Interviewer: The target is a GIY-YIG nuclease family protein from Pseudomonadota: MDLRDHAPVAIRPTGPKRAIGRSGIPSERLIPIEIIGEPTAGPKAGVVYVLKSAYGYKVGRTRNVPARMRAFGVHLPIVYTIPFCAWFDDCHEAERRYHNMFATKRINGEWFDLTDSDVEKIRMRA

The starting nanobody, numbered sequentially along its chain, is: QVKLEESGGGSVQAGGSLRLSCAASGHTYSTYIMGWFRQVPGKEREGVARIINRNGRTWYADSVRDRFTISQDNAKNTVYLQMNSLKLEDTAIYYCTLAEFPPDDPSGIRVVWGQGTQVTVSS

Designer: All structures and outcomes here are computed predictions, with no experimental measurement behind them.

Interviewer: The first candidate puts tyrosine in place of Thr97 and arginine in place of Ser107, in the binder's CDR3. What happens?

Designer: Thr97 hydrogen-bonds to target Tyr55, and Ser107's backbone to target Trp111. The pair is predicted to be neutral, so the starting sequence remains the working design. In a shifted pose, Tyr97 rests against target Tyr55, and Arg107 against target His75 and Pro77. New packing may offset the lost bonds.

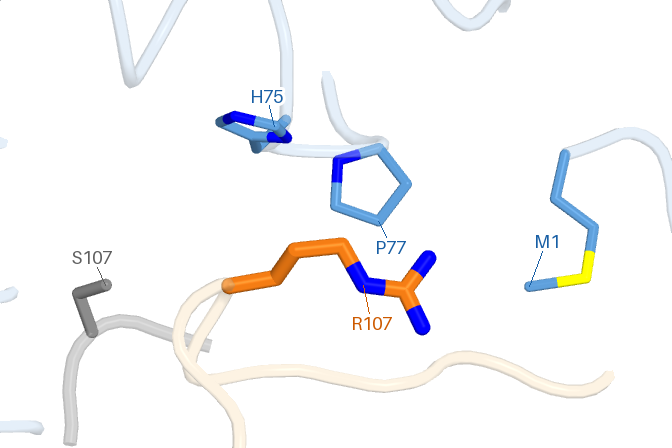
Arginine (orange) in place of binder Ser107 (gray, overlaid on the new pose), with target Met1, His75 and Pro77 (blue). The close-ups each come from a single predicted structure, whose polar contacts are dashed; the text goes by what most predictions agree on, which may be fewer bonds.

Interviewer: What about tryptophan in place of Ile33, in CDR1, and methionine in place of Gly108, in CDR3?

Designer: Ile33 contacts target Tyr55 and Ile107, while Gly108 grazes target Trp111. This scores about level and is set aside. Trp33 meets target Tyr55 and bonds to its backbone, but the binder shifts and loses Thr97's hydrogen bond. Met108 makes little contact. Gains and losses seem to cancel.

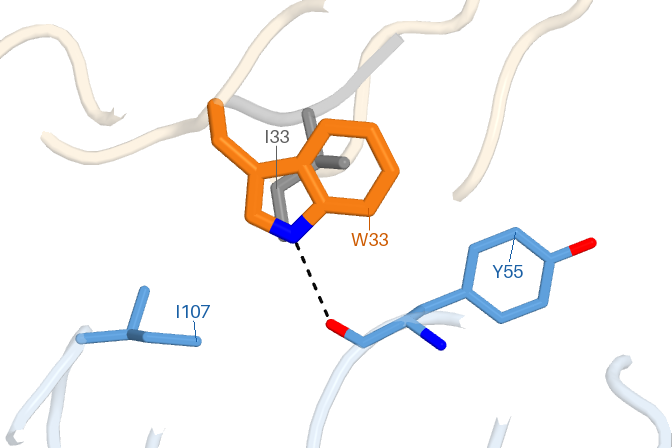
Tryptophan in place of binder Ile33, with target Tyr55 and Ile107.

Interviewer: And isoleucine in place of Phe101, with asparagine in place of Gly108, both in CDR3?

Designer: Phe101 lies against target Ile107, Asn108 and Trp111, the residue Gly108 brushes. The prediction is neutral, and neither replacement is kept. Ile101 retains those partners and a backbone bond to target Asn108, while the new asparagine's backbone bonds to target Trp111. An aromatic ring appears dispensable at 101.

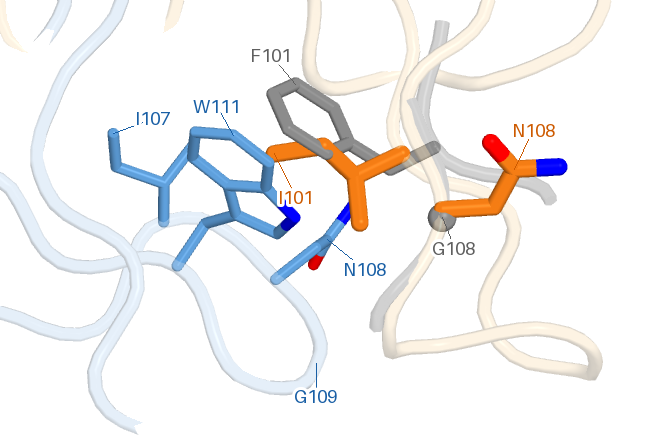
Isoleucine and asparagine in place of binder Phe101 and Gly108, with target Ile107, Asn108 and Trp111.

Interviewer: How does the binder fare with aspartate in place of Thr97 and threonine in place of Ile109?

Designer: Thr97 bonds to target Tyr55, and CDR3's Ile109 nestles among target Tyr55, Ile78 and Trp111. The candidate scores far below the working design. No reliable pose emerges, so I can only infer that charge and polarity suit this hydrophobic patch poorly.

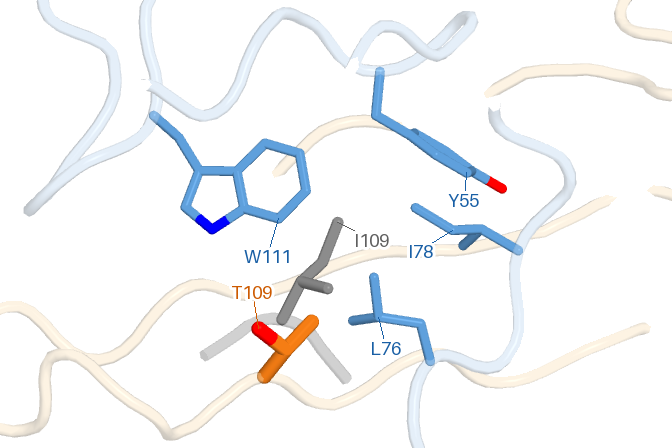
Threonine in place of binder Ile109, overlaid on the earlier pose, with target Tyr55, Ile78 and Trp111.

Interviewer: Suppose leucine goes in place of both binder Phe101 and Gly108?

Designer: Both adjoin target Trp111, the glycine only faintly, and Phe101 also meets target Ile107 and Asn108. This is predicted to be deleterious. Leu101 keeps those contacts and Leu108 adds little, but binder Pro106 and Ser107 lose their backbone bonds to target Glu110 and Trp111. The loop may sit less snugly.

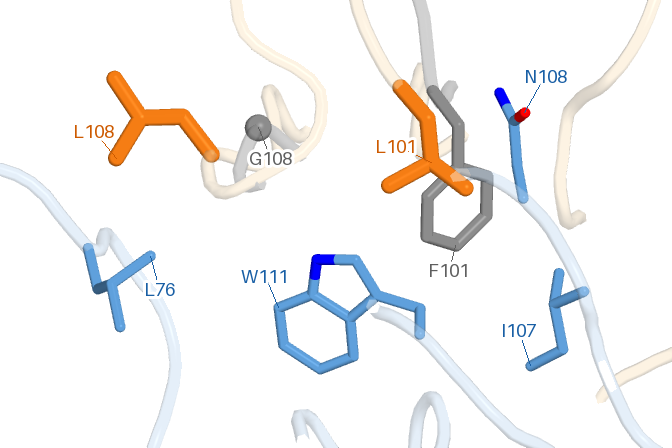
Leucine in place of binder Phe101 and Gly108, with target Leu76, Ile107, Asn108 and Trp111.

Interviewer: What of aspartate in place of Ser107 and valine in place of Ile109 in CDR3?

Designer: Both originals contact target Trp111, with Ile109 also reaching target Tyr55 and Ile78. The pair scores below the working design. Asp107 forms salt bridges with target Lys58 and Arg68 but sits near the target's negative Glu110. Val109 touches target Leu76, Pro77 and Ile78, leaving both aromatic partners. Repulsion or lost packing could outweigh the bridges.

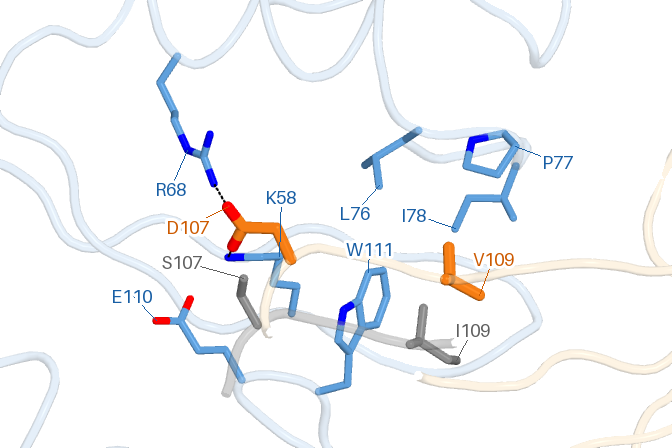
Aspartate and valine in place of binder Ser107 and Ile109, with target Lys58, Arg68, Ile78 and Glu110.

Interviewer: And tyrosine in place of Arg54, in CDR2, with glutamine in place of Pro106, in CDR3?

Designer: Arg54 skims target Arg106 and Ile107, and Pro106 shares a backbone hydrogen bond with target Glu110. These replacements are predicted to be strongly deleterious. Losing proline might loosen the loop, but without a trustworthy pose the cause stays open.

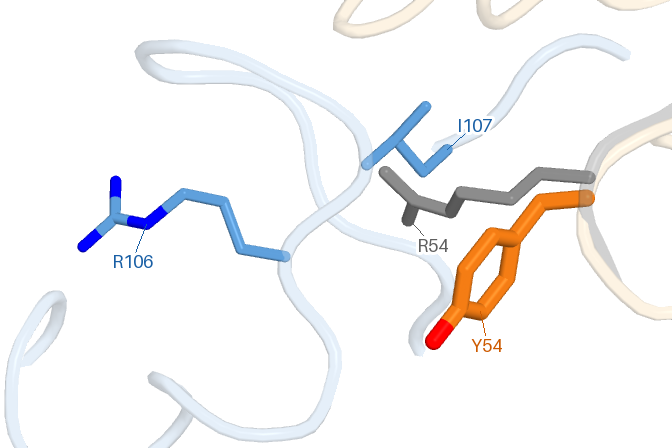
Tyrosine in place of binder Arg54, overlaid on the earlier pose, with target Arg106 and Ile107.

Interviewer: What follows from serine in place of Phe101 and tyrosine in place of Ser107 in the binder?

Designer: Phe101 covers target Ile107, Asn108 and Trp111, and Ser107's backbone bonds to that tryptophan. This scores below the working design. The pose moves, Tyr107 meets target His75, and Ser101 retains only target Asn108. Serine is probably too small and polar for this surface.

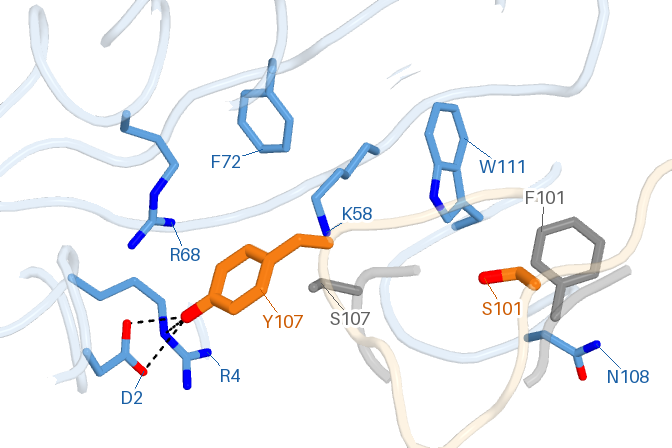
Serine and tyrosine in place of binder Phe101 and Ser107, with target Phe72, Asn108 and Trp111.

Interviewer: How about proline in place of Ala99 and leucine in place of Phe101, within CDR3?

Designer: Ala99 touches target Tyr55, and Phe101 the patch around target Trp111. The candidate scores far below the working design and has no dependable pose. Since Leu101 keeps its contacts in an earlier candidate, I suspect proline's backbone constraint, though it is never tried alone.

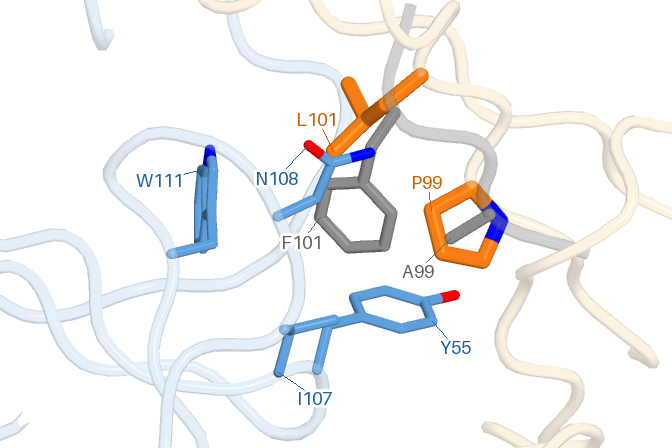
Proline and leucine in place of binder Ala99 and Phe101, overlaid on the earlier pose, with target Tyr55 and Trp111.

Interviewer: And histidine in place of Arg57, in CDR2, with tryptophan in place of Ser107, in CDR3?

Designer: Arg57 forms a salt bridge with target Asp113, while Ser107 offers its backbone to target Trp111. The pair is predicted to be beneficial, and both enter the working design. His57 hydrogen-bonds to that aspartate, and Trp107 spreads over the target's helical Ala71, Phe72 and His75. Burying its broad ring plausibly outweighs some lost contact with target Tyr55 and Glu110, although histidine may contribute too.

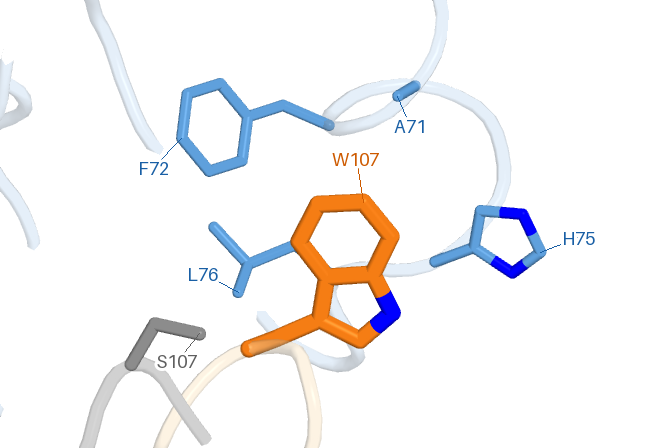
Tryptophan in place of binder Ser107, in the new pose, with target Ala71, Phe72, His75 and Leu76.

Interviewer: From there, what about phenylalanine in place of Thr97 and leucine in place of Val111 in CDR3?

Designer: Thr97 bonds to target Tyr55, and Val111 now leans on target Pro77 and Ile78. This scores below the new working design. Both replacements contact target Tyr55, but the binder shifts, losing the threonine's bond, contacts with target Ala54 and a salt bridge to target Arg29. Their combined bulk may be responsible.

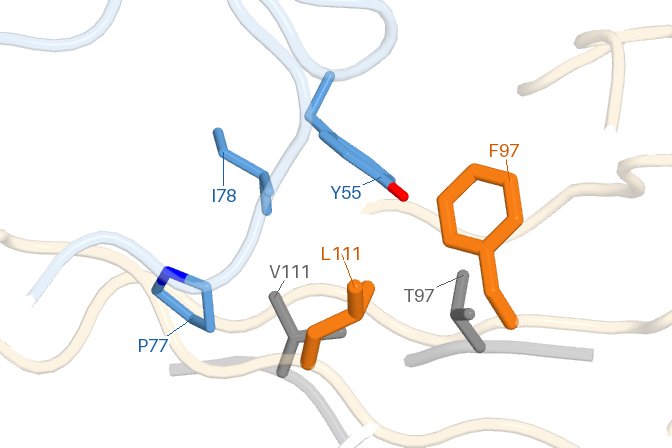
Phenylalanine and leucine in place of binder Thr97 and Val111, with target Tyr55, Pro77 and Ile78.

Interviewer: What happens with tyrosine in place of Thr31, in CDR1, and valine in place of Ile109, in CDR3?

Designer: Thr31 just reaches target Ile107, and Ile109 sits against target Trp111. The effect is predicted to be strongly deleterious, with no credible pose to explain it. Every candidate that shortens Ile109 falls behind, hinting that its reach matters, but each carries another replacement.

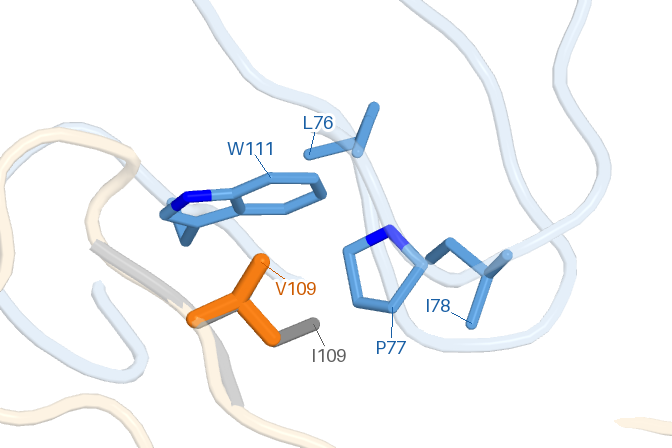
Valine in place of binder Ile109, overlaid on the earlier pose, with target Leu76, Pro77, Ile78 and Trp111.

Interviewer: And valine in place of Gly35, in CDR1, with asparagine in place of Ile52, in CDR2?

Designer: Gly35's backbone bonds to target Tyr55, and Ile52 contacts target Ile107 and Asp113. This scores above the working design, and both replacements carry forward. Val35 fits against target Ala54 and Tyr55, Asn52 hydrogen-bonds to target Asp113, and binder Ile109 and Val111 regain that tyrosine. Filling a gap and giving the aspartate a polar partner may together outweigh losses such as the salt bridge to target Arg29.

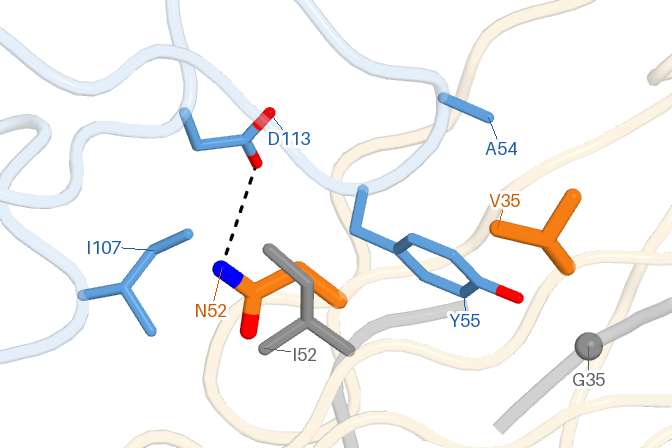
Valine and asparagine in place of binder Gly35 and Ile52, with target Ala54, Tyr55, Ile107 and Asp113.

Interviewer: How does that binder take asparagine in place of His57 and isoleucine in place of Gly108?

Designer: His57 bonds to target Asp113, and Gly108 lightly touches target Trp111. The pair is predicted to be deleterious. Asn57 keeps the bond, while Ile108 finds no lasting partner. The pose shifts, breaking binder Arg50's salt bridge to target Asp113 and binder Trp107's backbone bond to target Trp111, which may explain the decline.

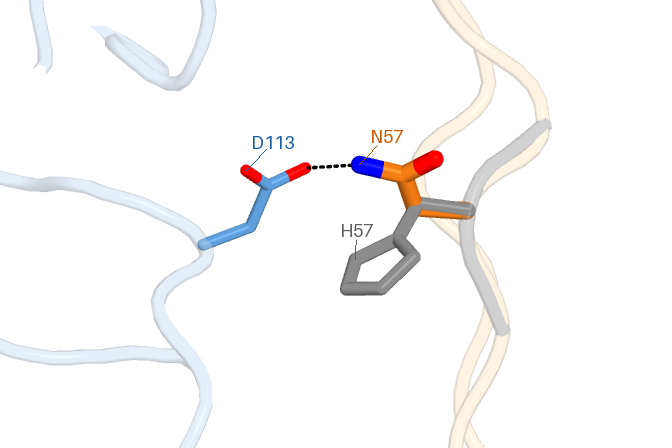
Asparagine in place of binder His57, in the new pose, with target Asp113.

Interviewer: What about serine in place of Pro106 and threonine in place of Val111 in CDR3?

Designer: Pro106 now has no stable target contact, and Val111 touches target Tyr55. The candidate scores below the working design. Ser106's backbone bonds to target Lys58 and Thr111 retains the tyrosine, but binder Arg50's salt bridge and Trp107's backbone bond disappear again. The new hydrogen bonds apparently fail to compensate.

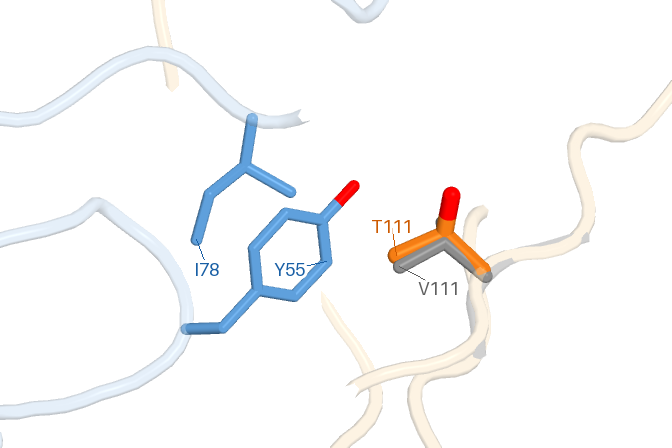
Threonine in place of binder Val111, in the new pose, with target Tyr55 and Ile78.

Interviewer: Which design comes out best overall?

Designer: The one carrying Val35, Asn52, His57 and Trp107. It scores far above the start, with a confidently predicted interface: QVKLEESGGGSVQAGGSLRLSCAASGHTYSTYIMVWFRQVPGKEREGVARINNRNGHTWYADSVRDRFTISQDNAKNTVYLQMNSLKLEDTAIYYCTLAEFPPDDPWGIRVVWGQGTQVTVSS

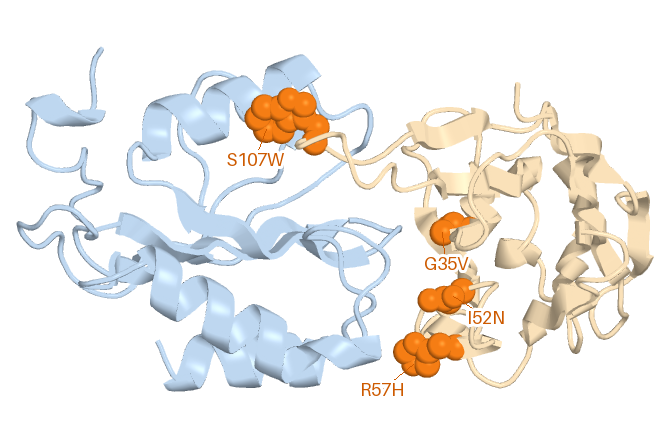
The final complex, with target pale blue, binder pale orange and replaced side chains as orange spheres.

Interviewer: So what does this target want from a binder?

Designer: The predictions favor enclosing target Tyr55 with binder Ile33, Val35, framework Phe37, Ala99, Ile109 and Val111, plus a hydrogen bond from Thr97. They favor a sizeable hydrophobic residue at binder position 101, against target Ile107 and Trp111, and tryptophan at binder position 107, against the helix around target Phe72. Target Asp113 is best served by CDR2's positive Arg50 and hydrogen-bonding Asn52 and His57.

On the binder, they disfavor shortening Ile109, replacing Pro106 or Val111, and putting aspartate at 97, proline at 99 or serine at 101. Enlarging Gly108 brings no predicted gain. Because every replacement comes paired with another, each single-position preference remains an inference.